Substitutions in a minibinder against an MTTase N-terminal domain

The binder covers an exposed strand of the target, the loops at either end of it and the helices on both sides. The target is the MTTase N-terminal domain of tRNA-2-methylthio-N(6)-dimethylallyladenosine synthase from Opitutus terrae. All structures and binding effects here are computed predictions, not experimental results.

Target sequence: NRVHIKTYGCQMNERDSEAVAAMLRARGYRIVADENDCDILLLNTCSVRDAAEQKAIGKAGYLQQRKKKQPDFVLGILGCMAQNRGASLLDQLPDVDLIVGTQKFHQVPGYLDNLRA

Starting 65-residue minibinder: QLYRAKRIIAADSEEQAERILRRLERAGEVVRVTRSDDTRTVELANGYLLTLDADNVITIKRRKQ

Each mutant carries substitutions in the binder and is compared with the parent sequence, meaning the best design so far.

1. Q: Binder Arg7, in strand 1, hydrogen-bonds to the backbone of target Pro94 and touches Val96 and Asp97. Binder Ile20, in helix 1, rests against target Gly86 and Ala87. How does p.Arg7Tyr/p.Ile20Phe fare?
A: It ranks about the same and is not kept. Both rings reach target Leu90, and Phe20 adds target Ala82 and Ile99. The extra packing may only offset the lost hydrogen bond.

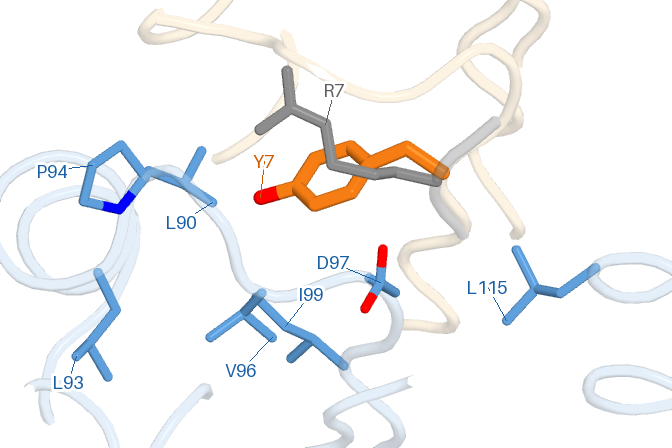
Substitution p.Arg7Tyr, with the old side chain gray, the new one orange and target residues including Leu90, Pro94 and Asp97 blue. These views use one predicted model apiece and draw its polar contacts as dashes; the text goes by what most predictions agree on, which may be fewer bonds.

2. Q: Binder Ala10, in strand 1, pairs its backbone with target Ile99 and Gly101 and touches Val100, Lys104 and Tyr111. What happens when it changes alongside Arg7 in p.Arg7Val/p.Ala10Tyr?
A: The mutant ranks far lower and is dropped. No reliable binding arrangement is predicted. Tyrosine may be too bulky to let the strands pair, although the loss of Arg7 could contribute.

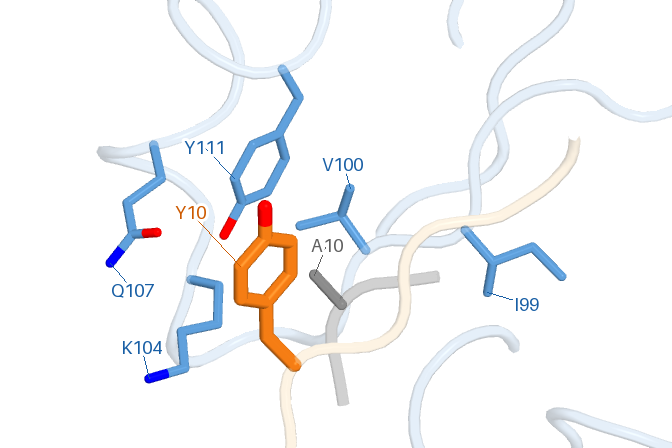
Substitution p.Ala10Tyr beside target Val100, Lys104 and Tyr111.

3. Q: Binder Ile9, in strand 1, lies against target Leu90 and Ile99. What does p.Ile9Tyr do?
A: The ranking hardly moves, so Ile9 stays. Tyrosine keeps both contacts and hydrogen-bonds to the backbone of target Val96, while neighboring contacts shift. Either side chain seems able to cover this nonpolar patch.

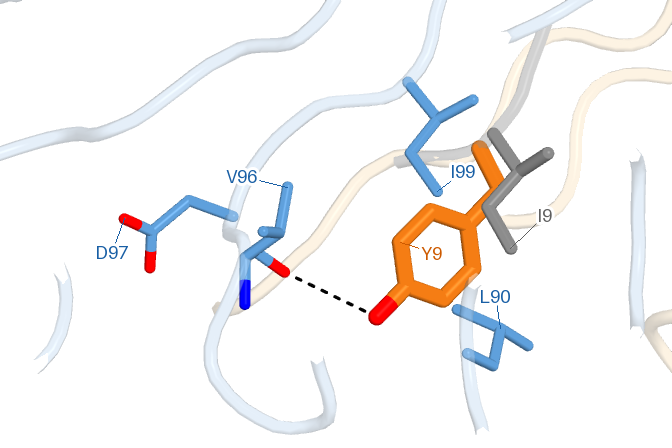
Substitution p.Ile9Tyr with target Leu90, Val96 and Ile99.

4. Q: In helix 1, binder Gln16 hydrogen-bonds to the backbone of target Gln83, and binder Leu24 just grazes target Leu90. Where does p.Gln16Trp/p.Leu24Trp rank?
A: Roughly level with the parent sequence, which stands. Trp16 bonds to the backbone of target Ala82 and touches Gln83 and Ile99, while Trp24 meets target Leu90. Losses elsewhere, including a bond to target Lys104, may cancel these gains.

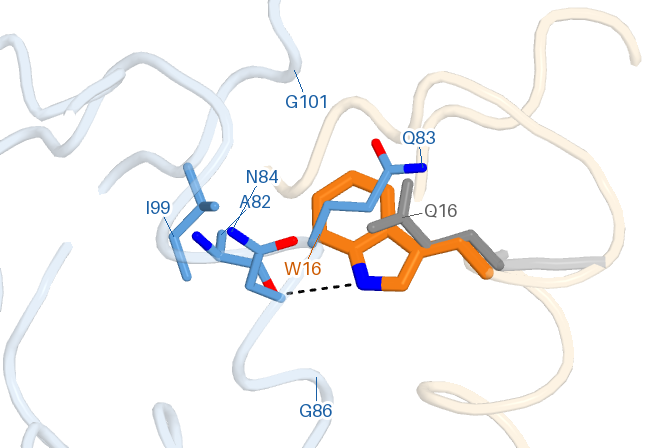
Substitution p.Gln16Trp near target Ala82, Gln83 and Ile99.

5. Q: Binder Gln16 both touches and bonds to target Gln83, whereas binder Leu44, in strand 3, has no lasting target contact. What follows from p.Gln16Val/p.Leu44Lys?
A: This mutant ranks higher and becomes the parent sequence. Val16 touches target Gln83 without the hydrogen bond, Lys44 makes no stable contact, and binder Arg7 gains a bond to the backbone of target Val96. These contacts do not show which substitution helps.

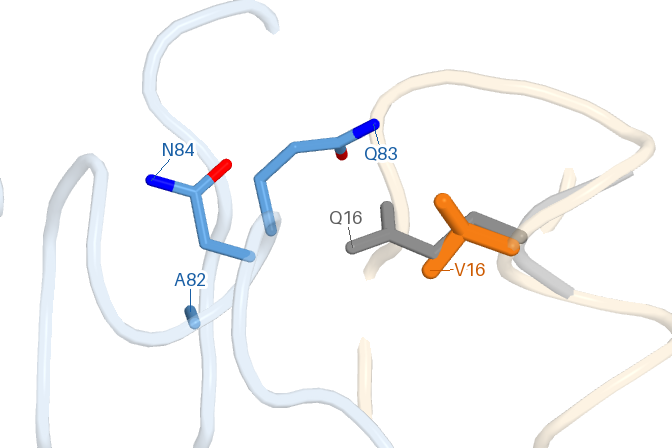
Substitution p.Gln16Val with target Ala82, Gln83 and Asn84.

6. Q: Binder Val16 now leans on target Gln83. How does the reversal p.Val16Gln compare, with Lys44 still present?
A: It ranks about the same, and Val16 is retained. Glutamine recovers its bond to the backbone of target Gln83, apparently to little effect. Valine alone is therefore unlikely to explain the preceding gain.

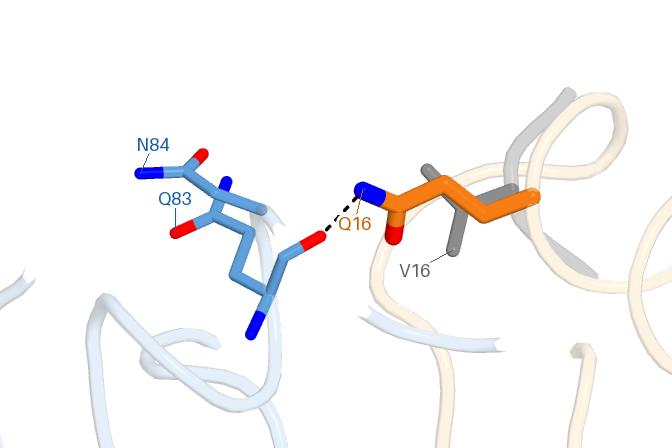
Substitution p.Val16Gln beside target Gln83 and Asn84.

7. Q: Binder Ala5, in strand 1, only brushes target Asn114 and Leu115. What is the effect of p.Ala5Val?
A: The design ranks higher, and Val5 is carried forward. The contacts are unchanged and offer no explanation. One possibility is that valine, whose branched side chain suits strands, steadies this part of the binder.

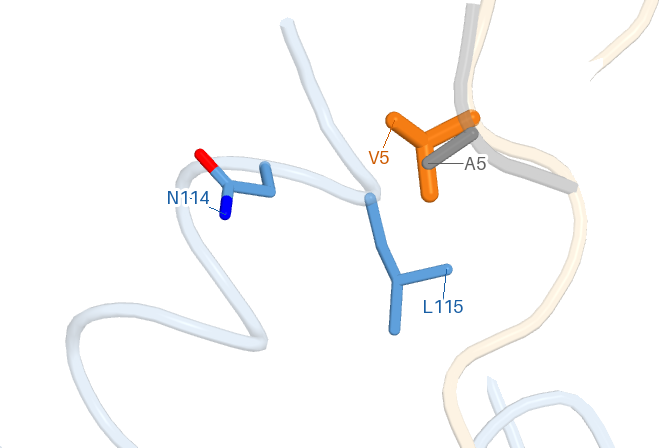
Substitution p.Ala5Val near target Asn114 and Leu115.

8. Q: Binder Ala11, in the loop after strand 1, hydrogen-bonds through its backbone to target Lys104. Does p.Ala11Val change the ranking?
A: Not appreciably, and the parent sequence stays. The bond persists, as it needs no particular side chain. Binder Asp12 gains a salt bridge to target Lys104 but loses a bond to Thr102, and binder Ala10 loses some packing, perhaps an even trade.

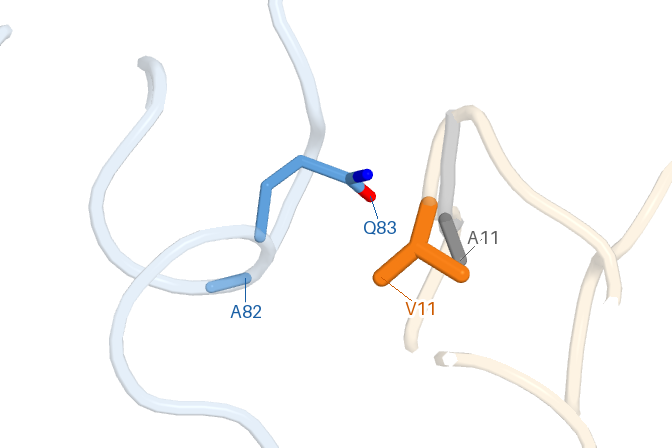
Substitution p.Ala11Val with target Ala82 and Gln83.

9. Q: Binder Val5 skims target Asn114 and Leu115, and binder Val16 touches target Gln83. Binder Arg23, in helix 1, touches target Ala87 and forms a salt bridge with Asp91, while binder Val57, in strand 5, meets target Lys104 and Tyr111. How does p.Val5Pro/p.Val16Thr/p.Arg23Tyr/p.Val57Thr fare?
A: It ranks lower and is set aside. Thr16, Tyr23 and Thr57 hydrogen-bond to target Gln83, Asp91 and Lys104 respectively, but position 57 loses its packing. That loss could be responsible, as could proline, which lacks a backbone hydrogen-bond donor and tends to disrupt strands.

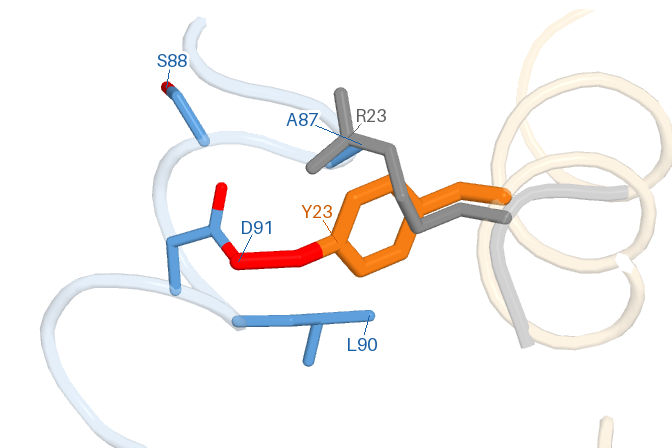
Substitution p.Arg23Tyr beside target Ala87, Leu90 and Asp91.

10. Q: Binder Asp55, in a loop, bonds through its backbone to target Lys104. What comes of p.Asp55Gln?
A: The rank is essentially unchanged, so Asp55 remains. Glutamine makes the same backbone bond, suggesting that a negative charge is not needed here.

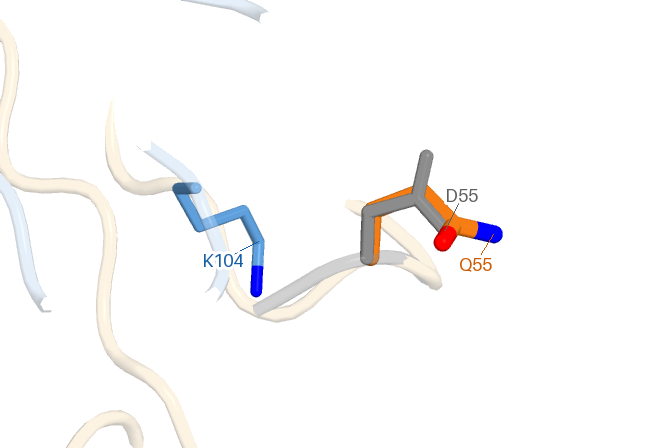
Substitution p.Asp55Gln next to target Lys104.

11. Q: Binder Val5 and Lys6, in strand 1, make only glancing contact around target Leu115, and binder Ile20 touches target Gly86 and Ala87. Binder Asp12, in a loop, hydrogen-bonds with target Gln83, Thr102 and Gln103. Where does p.Val5Phe/p.Lys6His/p.Asp12His/p.Ile20His rank?
A: Lower than the parent sequence, so nothing is kept. Phe5 settles against target Asn114 and Leu115, and His6 and His20 keep the earlier contacts. His12 merely touches target Gln83, and nearby backbone bonds to target Gly101 and Lys104 disappear. Disruption of this network is a likely cause, though no substitution is isolated.

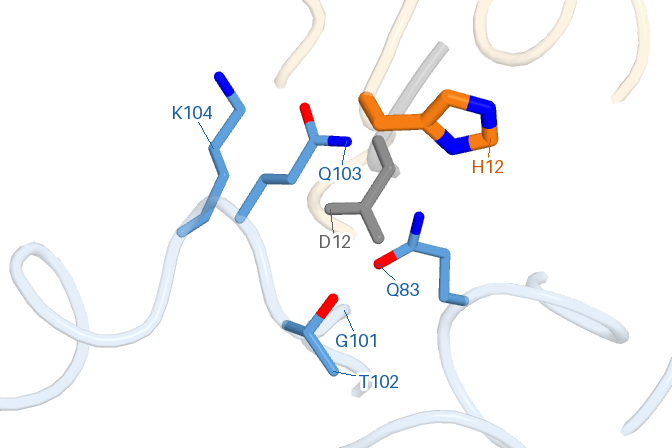
Substitution p.Asp12His among target Gln83, Thr102, Gln103 and Lys104.

12. Q: Binder Ala11 bonds to target Lys104. In binder helix 1, Arg19 scarcely reaches target Ala87, and Arg23 pairs with target Asp91. Binder Ile60, in strand 5, has no consistent target contact. What does p.Ala11Val/p.Arg19Glu/p.Arg23Tyr/p.Ile60Val do?
A: It ranks slightly higher, and all four substitutions enter the parent sequence. Glu19 bonds to the backbone of target Ala87, while Tyr23 covers target Ala87 and Leu90 and bonds to Asp91. Val11 keeps its backbone bond, and Val60 adds no contact. A closer fit of the helix may help, but Tyr23 also occurs in a lower-ranking mutant and cannot take the credit alone.

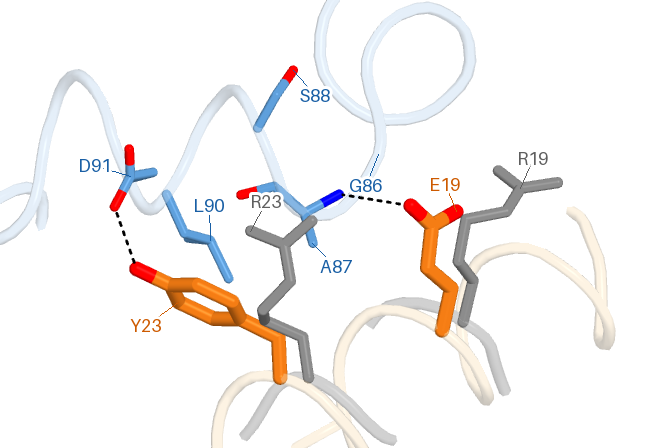
Substitutions p.Arg23Tyr/p.Arg19Glu with target Ala87, Leu90 and Asp91.

13. Q: Along binder strand 1, Val5 now touches target Leu115, Arg7 bonds to the backbone of target Pro94 and Val96, Ile9 covers target Leu90 and Ile99, and Ala10 pairs with target Ile99 and Gly101. How does p.Val5Ile/p.Arg7Glu/p.Ile9Met/p.Ala10Tyr compare?
A: It ranks far lower and is discarded, with no dependable complex predicted. Tyr10 may again obstruct pairing, and Glu7 may be repelled by target Asp95 and Asp97. Both Tyr10 mutants also replace Arg7, so the effects cannot be separated, although the first mutant tolerates losing that arginine.

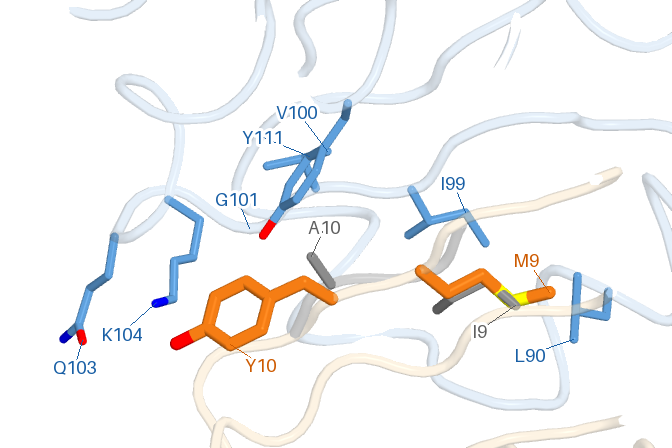
Substitutions p.Ala10Tyr/p.Ile9Met near target Leu90, Ile99, Val100 and Tyr111.

14. Q: Binder Lys6 grazes target Asp97 and Leu115. In the binder's loops, Asp12 bonds to target Gln83, Thr102, Gln103 and Lys104, Ser13 to target Gln83, and Asp55 to target Lys104. What results from p.Lys6Phe/p.Asp12Thr/p.Ser13Gln/p.Asp55Glu?
A: The mutant ranks lower and is not adopted. Phe6 and Glu55 behave like their predecessors, but Gln13 makes no lasting contact. Thr12 bonds to target Gln83 yet lacks aspartate's salt bridge to Lys104 and its bonds to the target loop's backbone. The losses at positions 12 and 13 are the likeliest explanation.

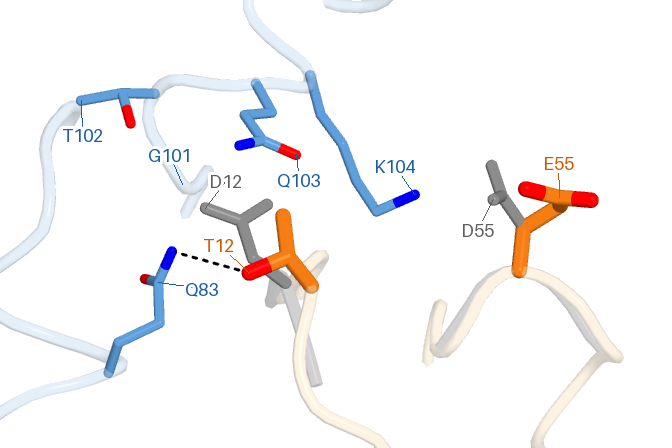
Substitutions p.Asp12Thr/p.Asp55Glu with target Gln83, Gln103 and Lys104.

15. Q: Binder Lys6 still only brushes target Asp97 and Leu115. How does p.Lys6Ser fare alone?
A: The two designs rank about equally, and Lys6 stays. Serine makes equally faint contact, suggesting that this side chain contributes little.

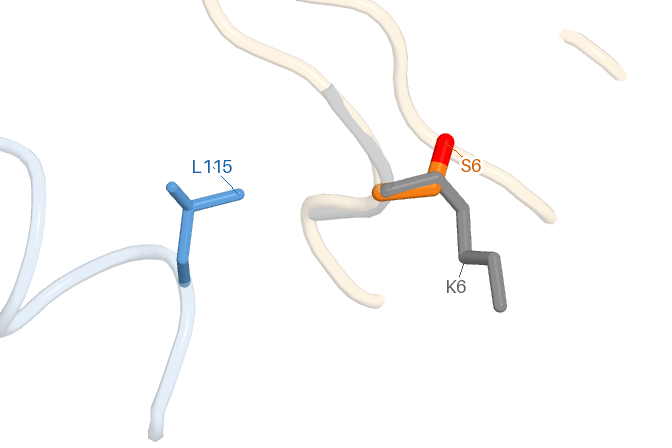
Substitution p.Lys6Ser beside target Leu115.

The best design is mutant 12, which carries p.Ala5Val/p.Ala11Val/p.Gln16Val/p.Arg19Glu/p.Arg23Tyr/p.Leu44Lys/p.Ile60Val. It ranks far higher than the starting design, and its interface is predicted with confidence.

Final sequence: QLYRVKRIIAVDSEEVAEEILRYLERAGEVVRVTRSDDTRTVEKANGYLLTLDADNVITVKRRKQ

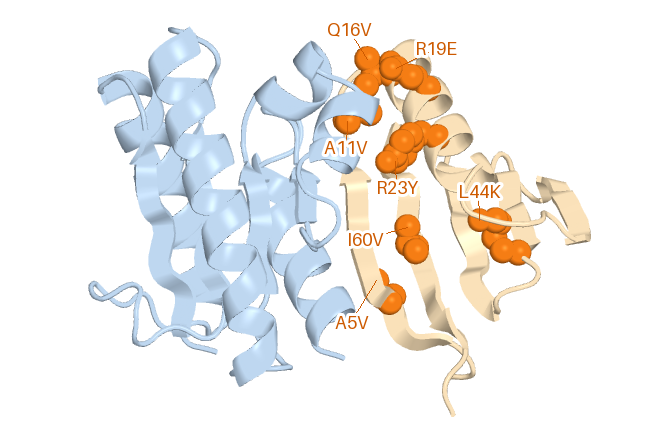
The whole final complex, with the target pale blue, the binder pale orange and side chains that differ from the start as orange spheres.

The predictions favor a binder strand whose Ile8 and Ala10 pair with the backbone of target Asp97, Ile99 and Gly101. Nonpolar side chains flank this pairing: binder Ile8 meets target Leu98, Tyr111 and Leu115, and binder Val57 also covers target Tyr111. On the other side, binder Ile9, Ile20, Tyr23 and Leu24 gather around target Leu90.

In the binder, the favored pattern is valine rather than alanine at position 5, a small residue at 10, and short polar residues such as Asp12 and Ser13 facing target Gln83 and the Thr102 to Lys104 loop. Hydrogen-bonding groups at binder positions 19 and 23 may help slightly, while positions 6, 16 and 55 appear tolerant.

The predictions argue against a bulky residue at binder position 10, replacing Asp12, and possibly proline in strand 1, though each warning rests on mutants with several substitutions. Larger aromatic side chains can add contacts without raising the rank.